Researcher: The target is an ArsR family transcriptional regulator from Thermodesulfobacteriota, possibly just one domain of it: MRAFIRVMKALSDPGRVKILKMLEHKSMCVCEIQSALKLAQPTVSKHLKTLEDAGLVTCRKQGLWVNYHLNETRENPYAAALLENLGDWLGDDPEVRGLLERLPHIRREDICRKS

The starting binder is a nanobody: QVQLVESGGGLVQAGGSLRLSCAASGRIFKRYPMGWFRQAPGKEREIVGAISILGDETYYADSVRGRVTISRDYAQNTVYLQMNSLKPEDTAVYYCAAGRVYLLERFEDPSRIKYWGQGTQVTVSS

This is the structural model for those sequences.
Amino acid sequence: MRAFIRVMKALSDPGRVKILKMLEHKSMCVCEIQSALKLAQPTVSKHLKTLEDAGLVTCRKQGLWVNYHLNETRENPYAAALLENLGDWLGDDPEVRGLLERLPHIRREDICRKS
Amino acid sequence: QVQLVESGGGLVQAGGSLRLSCAASGRIFKRYPMGWFRQAPGKEREIVGAISILGDETYYADSVRGRVTISRDYAQNTVYLQMNSLKPEDTAVYYCAAGRVYLLERFEDPSRIKYWGQGTQVTVSS
Repeated sequence: MRAFIRVMKALSDPGRVKILKMLEHKSMCVCEIQSALKLAQPTVSKHLKTLEDAGLVTCRKQGLWVNYHLNETRENPYAAALLENLGDWLGDDPEVRGLLERLPHIRREDICRKS
Repeated sequence: QVQLVESGGGLVQAGGSLRLSCAASGRIFKRYPMGWFRQAPGKEREIVGAISILGDETYYADSVRGRVTISRDYAQNTVYLQMNSLKPEDTAVYYCAAGRVYLLERFEDPSRIKYWGQGTQVTVSS
């Protein structure tokens, strides 16, 4: 029961759902997620921690960057099943569509510089 | 019905070049990382390379690194494999593939592949 509830609670936020939908398409660092969602870094970091604790995302370090991606393990069967289905959901949602249309233009070399 | 269709295979001399194409349905093209596998006679099917949904990341097997390039044409829903400096050991059936992975290097695991093309023969003569 606890593993199931943890996944459902992690999904009970529009910002976290948007993060998952973007990560279906590319790995992202915190800076890129901040830019895409127009959220402060502490908010994004908290969202990512909640998603990670639920088994929905994980990260790896590549150089100086911590890159987040959807979790490919099947340790939490509810998280794995949800990620499999999420790809078929919300494709028609106007906010999700708009976010995904902007996603190709979100690049760390353009955004994570001081300007 | 067939959702991935390869073309462009054939006979080529060693040192030559060849460009393979994979036409995909729009739904597959827009939602899945895509790539190429190959299978030589008597060997297991192996990864050649893969490209992310957005085309911003590519992955190549060590055996072909530096000699191949994978690209996407979003207008025609087509993925290309440009192969240069071909060697006789590149002789194989080449398969287009699409699969749901979140780290591109995981594409090398054939169990992650949902859609396979029928294959196109590439033969490199000495």

Where does it sit?

Modeller: The structures and binding changes here are all computed predictions, not measurements. Numbering runs sequentially along each chain, without an antibody scheme.

In the binder's CDR1, R31 forms a salt bridge with target D88. In CDR2, I53 and L54 lie against target H25, and L54 also reaches target K26, L103 and P104. In CDR3, binder Y102, L103, R106 and R112 gather around target E72, while E105 pairs with target R60.

Researcher: Does R112E push the binder's affinity up or down?

Modeller: Down, by the prediction. R112 forms a salt bridge with target E72, and with glutamate there the binder has no reliable placement. Putting an acid opposite an acid probably turns attraction into repulsion. The starting design remains the current lead.

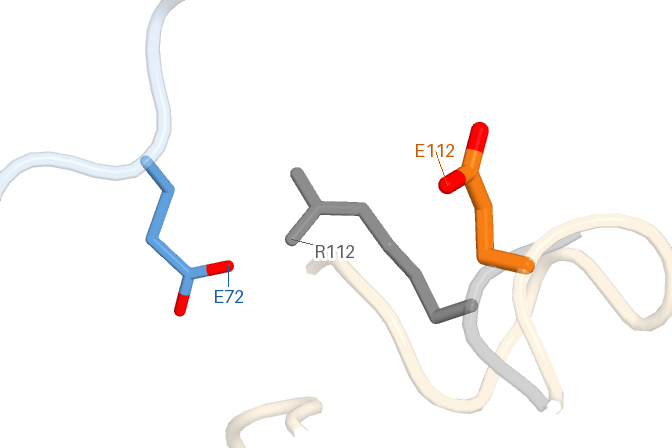
R112E is laid onto the earlier pose beside target E72, with the old side chain gray, the new one orange and the target's residues blue. Dashes in these pictures mark polar contacts in a single prediction; some don't hold up in repeat predictions, and the text doesn't count them.

Researcher: Imagine a version differing only by I53P and E105H. How would its affinity compare?

Modeller: It is predicted to be lower. I53 rests against target H25 and E105 pairs with target R60, but this design docks uncertainly. Proline could distort CDR2, and histidine gives up the negative charge facing R60. Either could be responsible.

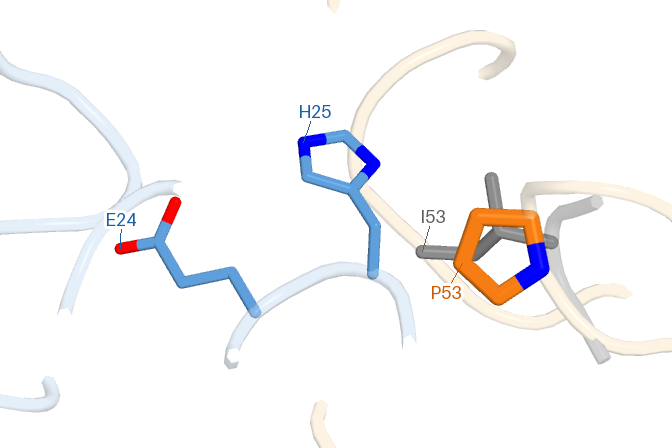
I53P is shown with target E24 and H25.

Researcher: Does S52E leave binding intact?

Modeller: Yes, and predicted binding improves, making this the current lead. S52 in CDR2 has no consistent contact, whereas glutamate reaches target K26 and hydrogen bonds to target S27, including its backbone. Binder I53 and L54 also gain backbone hydrogen bonds with target H25, and L54 meets target L100. The longer, acidic side chain seems to settle the loop against this polar patch.

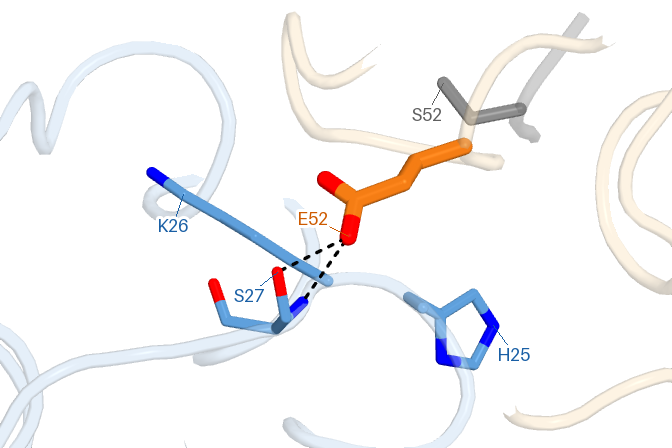
S52E is shown with target H25, K26 and S27.

Researcher: Which way do E52S, G55F and I113V together move affinity?

Modeller: Far down in the prediction, with no dependable pose. The design gives up the glutamate that engages target K26 and S27, and adds a large ring where G55 only grazes target H25 and K26. I113 in CDR3 has no regular contact. I suspect the CDR2 substitutions, but their effects can't be separated.

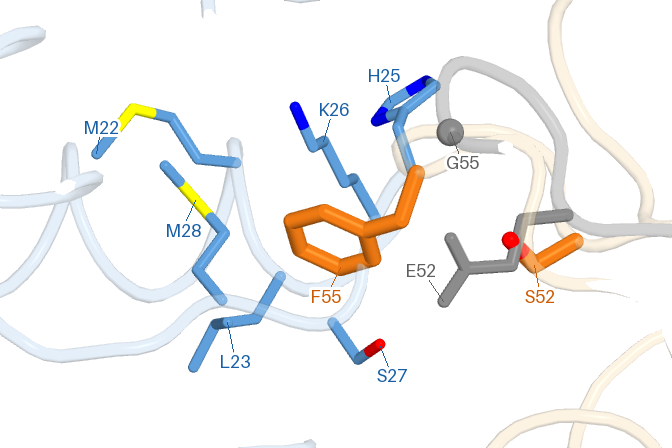
G55F and E52S are laid onto the earlier pose near target H25, K26, S27 and M28.

Researcher: How would the current lead compare with a version carrying K30D and R31Q?

Modeller: Expected affinity is roughly unchanged, so neither is kept. In CDR1, K30's backbone hydrogen bond to target H25 gives way to a glancing contact, and Q31 loses the arginine's links to target G87 and D88. Binder R100 comes against G87, which may compensate, or those CDR1 contacts may simply contribute little.

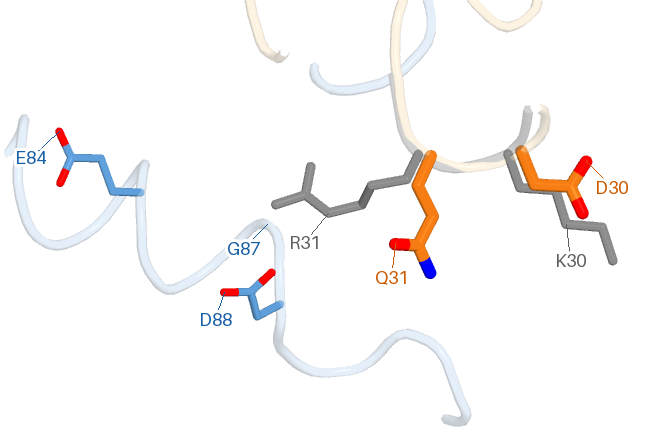
R31Q and K30D are shown with target E84, G87 and D88.

Researcher: Does G55V alone leave binding intact?

Modeller: No, it severely impairs modelled binding. Glycine just brushes target H25 and K26, and the valine design finds no convincing placement. In this background, the loop may lack the room or the backbone shape for a branched side chain.

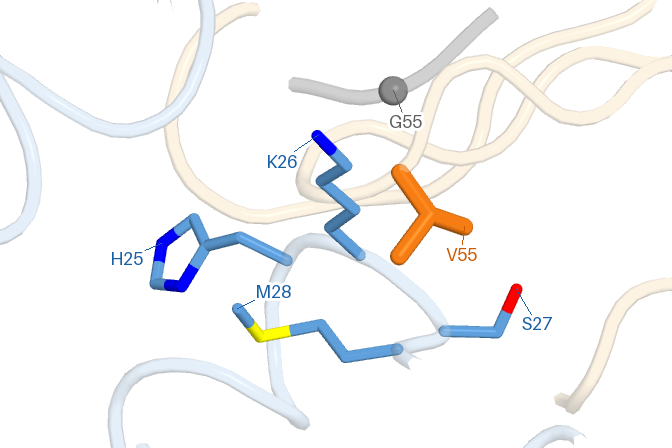
G55V is laid onto the earlier pose near target H25, K26, S27 and M28.

Researcher: I'd welcome your opinion on R31Q, P33V and G55V together. Up or down?

Modeller: Far up, as predicted, and this becomes the current lead. V55 now nestles against target K26 and L103. Binder E52 trades its hydrogen bonds with target S27 for one with H25, while I53 loses its backbone bond to H25. Q31 only skims target G87 and D88, which arginine engaged, and binder R100 gains contact with G87. Position 33 in CDR1 has no steady contact before or after.

Since the same valine is harmful alone, context matters. P33V might reshape the neighbouring loops to accommodate it, but no single substitution can take the credit.

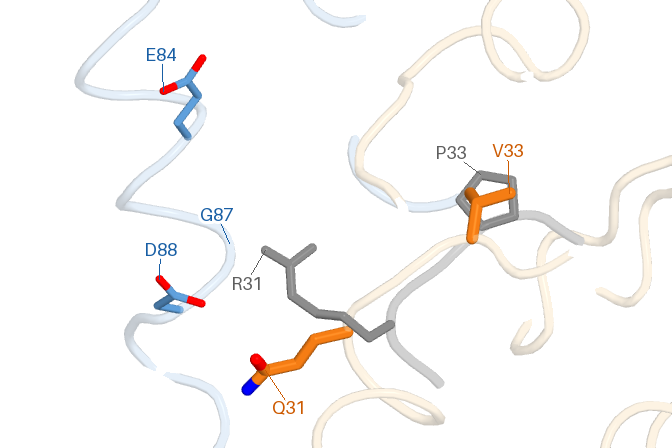
R31Q and P33V are shown with target E84, G87 and D88.

Researcher: Imagine that design with Q31R and E52S. How does it compare?

Modeller: Its computed affinity is much lower. R31 lies against target D88 without recovering the salt bridge. S52 hydrogen bonds to the backbone of target H25 but lacks glutamate's packing on that residue. Added contact between binder R112 and target E72 apparently can't offset the pair's cost.

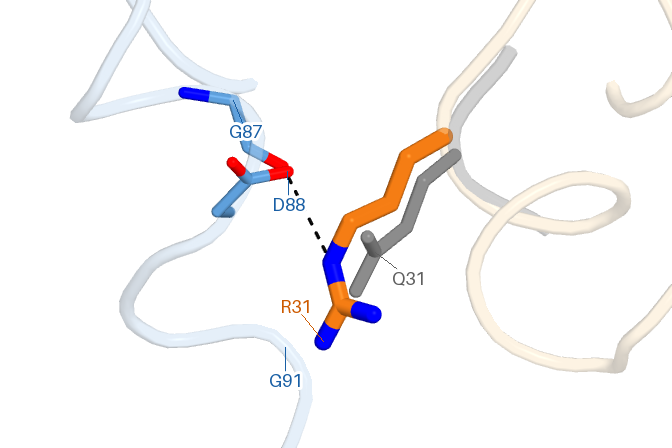
Q31R is shown with target G87, D88 and G91.

Researcher: Does binding survive R27I, E52G and R112D?

Modeller: It is predicted to suffer badly, and the pose becomes uncertain. Each substitution removes a contacting side chain: R27 in CDR1 pairs with target D88, E52 hydrogen bonds to target H25, and R112 pairs with target E72. Aspartate may also repel E72, though the individual costs are unknown.

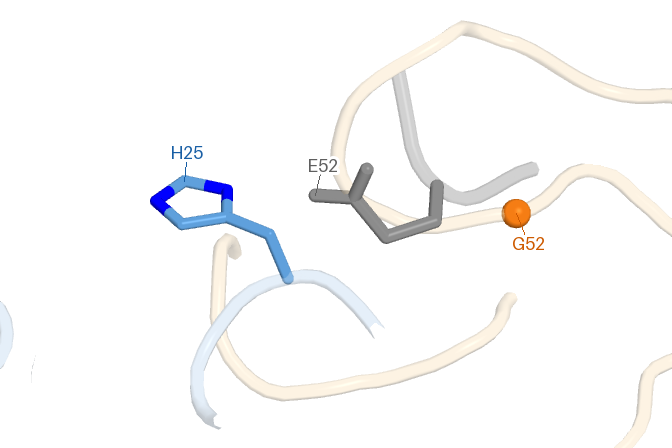
E52G is shown with target H25.

Researcher: Do V55W, V101A and R106H raise or lower affinity?

Modeller: They lower it sharply in the prediction, leaving no trustworthy pose. Tryptophan may be too large where V55 fits against target K26 and L103. In CDR3, V101 only grazes target E24 and E72, while R106 rests on E72, which a shorter, mostly neutral histidine may suit less well.

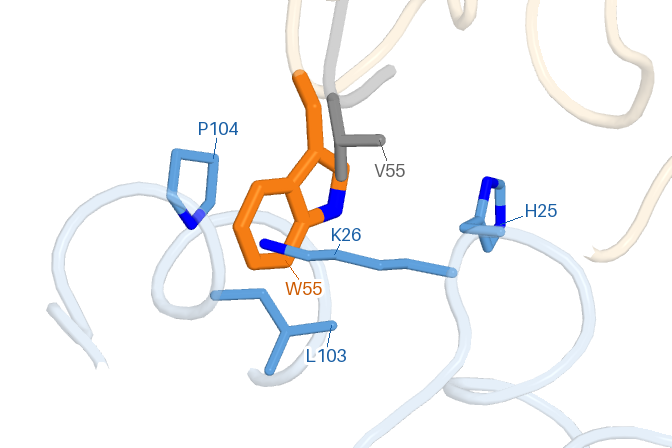
V55W is shown with target H25, K26, L103 and P104.

Researcher: Suppose the only difference from the current lead is R100H. How would affinity compare?

Modeller: It is expected to be far lower. R100 in CDR3 hydrogen bonds to the backbone of target E84, lies over G87 and forms a salt bridge with D88. With histidine, the binder can't be placed reliably. This acidic helix seems to need arginine's reach and charge.

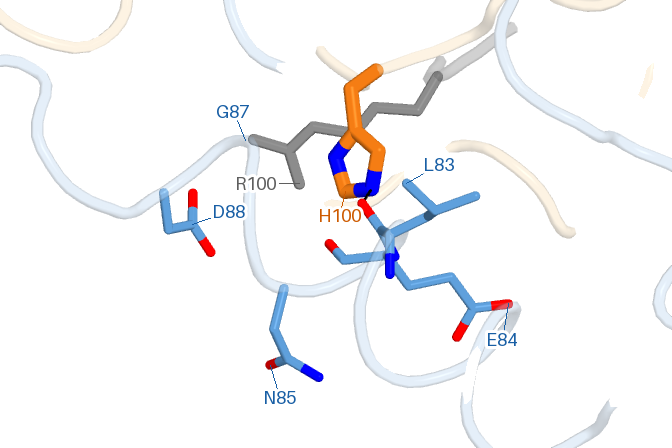
R100H is shown with target E84, G87 and D88.

Researcher: Does Y32N leave binding intact?

Modeller: No, it weakens predicted binding. Y32 in CDR1 only brushes target D88, whereas asparagine hydrogen bonds to the backbone of target E24. Binder V55 also gains contact with target H25, and R106 a salt bridge with target E72. These gains don't explain the decline; perhaps the tyrosine supports the binder's own loops.

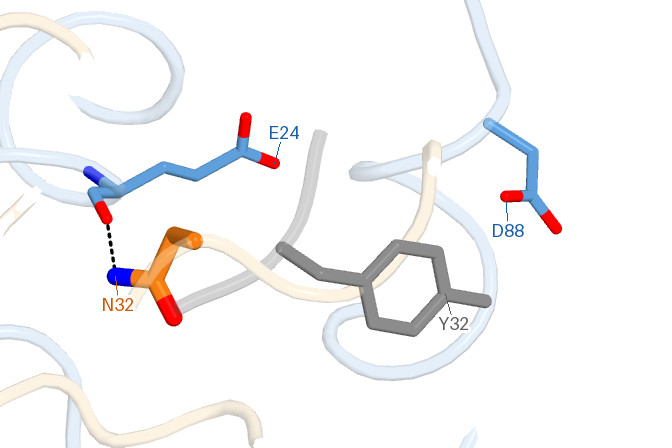
Y32N is shown with target E24 and D88.

Researcher: Which direction does affinity take with R27K and L103H in the binder?

Modeller: Steeply down, as modelled. K27 loses the arginine's salt bridge with target D88. Binder H103 keeps leucine's contacts with target H69 and E72 but no longer meets R60, and binder E105 loses its salt bridge to R60 too. A new bridge from R106 to target E72 seems insufficient to cover these losses, and either substitution could dominate.

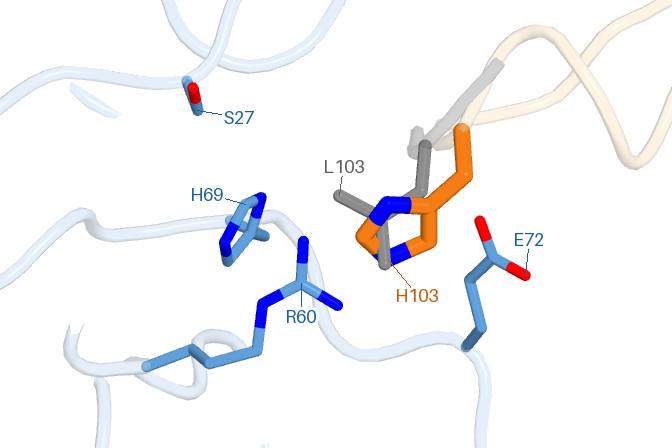
Binder L103H is shown with target S27, R60, H69 and E72.

Researcher: Picture the current lead with just E52S. How does it fare?

Modeller: Its predicted affinity is much lower. Glutamate both presses against target H25 and hydrogen bonds to it, while serine offers only a bond to its backbone. This isolates position 52 and suggests that a short polar group can't replace glutamate's length and charge.

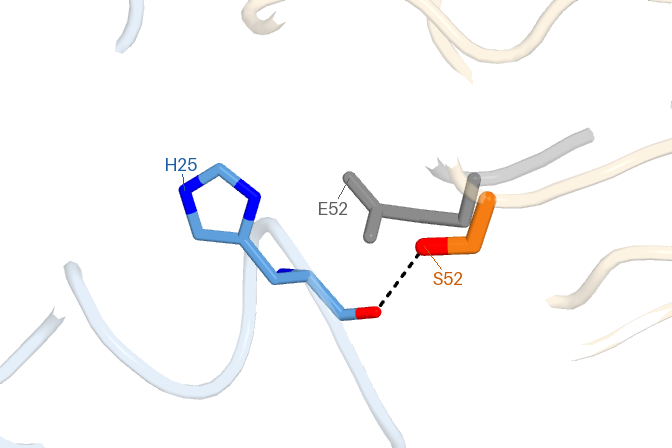
E52S is shown with target H25.

Researcher: Is binding preserved with E52N, V55W and V101R?

Modeller: No, computed binding falls greatly, and no clear pose emerges. Asparagine shortens and neutralises the side chain facing target H25, and tryptophan may again crowd target K26 and L103. Arginine might seem suited to target E24 and E72, which V101 grazes, but any benefit is hidden in this combination.

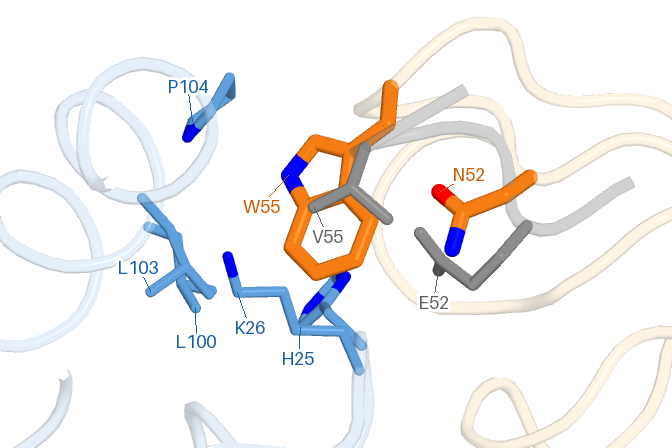
V55W and E52N are shown with target H25, K26, L100, L103 and P104.

Researcher: Does E105F push affinity up or down?

Modeller: Far down, according to the prediction. The salt bridge with target R60 disappears, phenylalanine finds no lasting contact, and binder L103 also comes away from R60. The glutamate probably holds that arginine where the leucine can lean on it.

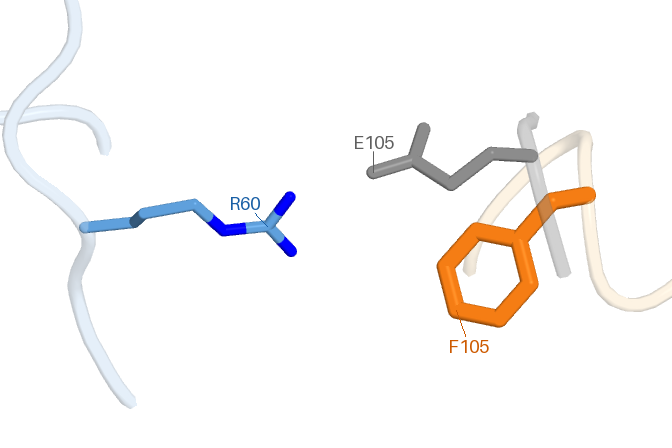
E105F is shown with target R60.

Researcher: How would a version with R106K and P110L compare?

Modeller: Its expected affinity is higher, and it becomes the current lead. K106 rests on target E72 as arginine did, and position 110 in CDR3 has no steady target contact either way. Binder V55 gains contact with target H25. The contacts explain little here, and either substitution might be subtly adjusting the loop.

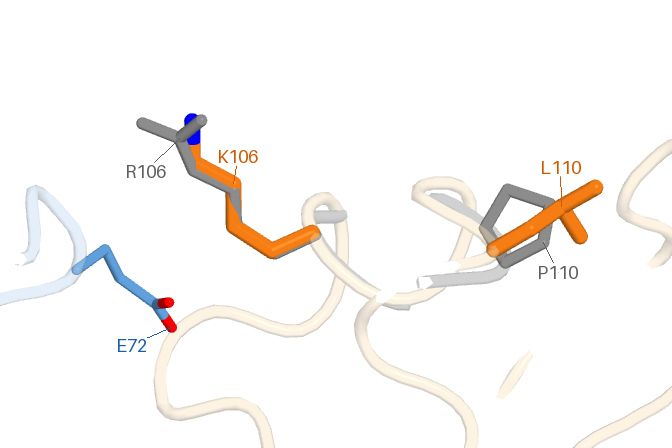
R106K and P110L are shown with target E72.

Researcher: Does R112Y leave that design's binding intact?

Modeller: No, predicted binding is much weaker, with no secure placement. R112 sits near the like charge of target R74, but it also forms a salt bridge with target E72. Losing that attraction probably costs more than a neutral tyrosine saves in repulsion.

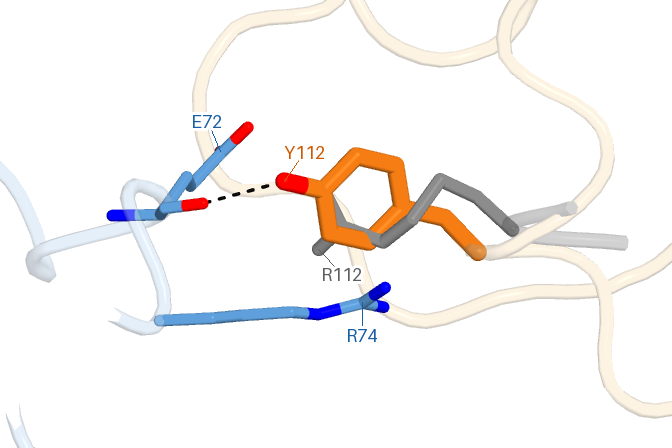
R112Y is shown with target E72 and R74.

Researcher: Which design comes out best overall?

Modeller: The one carrying R31Q, P33V, S52E, G55V, R106K and P110L, which has a confidently modelled interface and is predicted to bind far better than the start: QVQLVESGGGLVQAGGSLRLSCAASGRIFKQYVMGWFRQAPGKEREIVGAIEILVDETYYADSVRGRVTISRDYAQNTVYLQMNSLKPEDTAVYYCAAGRVYLLEKFEDLSRIKYWGQGTQVTVSS

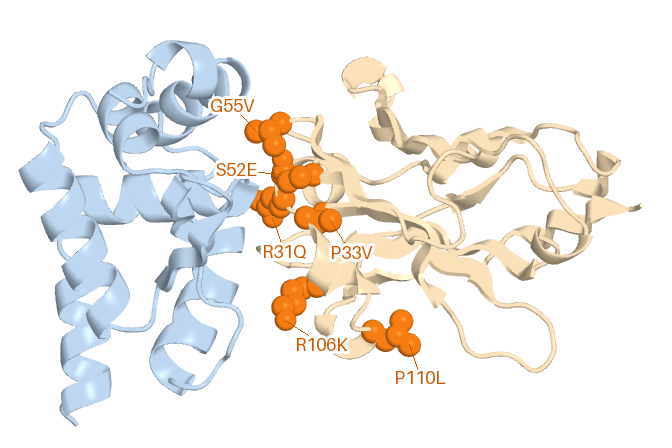
The whole final complex is shown with the target pale blue, the binder pale orange and the side chains that differ from the start as orange spheres.

Researcher: So what does this target want from a binder?

Modeller: The predictions favor complementary charges in CDR3: arginine at 100 against target E84 and D88, arginine at 112 against target E72, and glutamate at 105 against target R60. Single substitutions support each of these. Binder Y102 and L103 supply packing and backbone hydrogen bonds at target E72, with K106 alongside, while K114 pairs with target E84, though none of these is tested alone.

In CDR2, they favor glutamate at 52 against target H25, and moderate hydrophobic side chains, L54 and V55, on the patch formed by target H25, K26, L100, L103 and P104. That valine is favored only in the company of Q31 and V33.

They argue against neutralising or reversing the key charges, shortening E52, or exchanging binder Y32 for asparagine. Large aromatics at binder 55 and histidine at binder 103 also look unfavorable, although they appear only alongside other substitutions.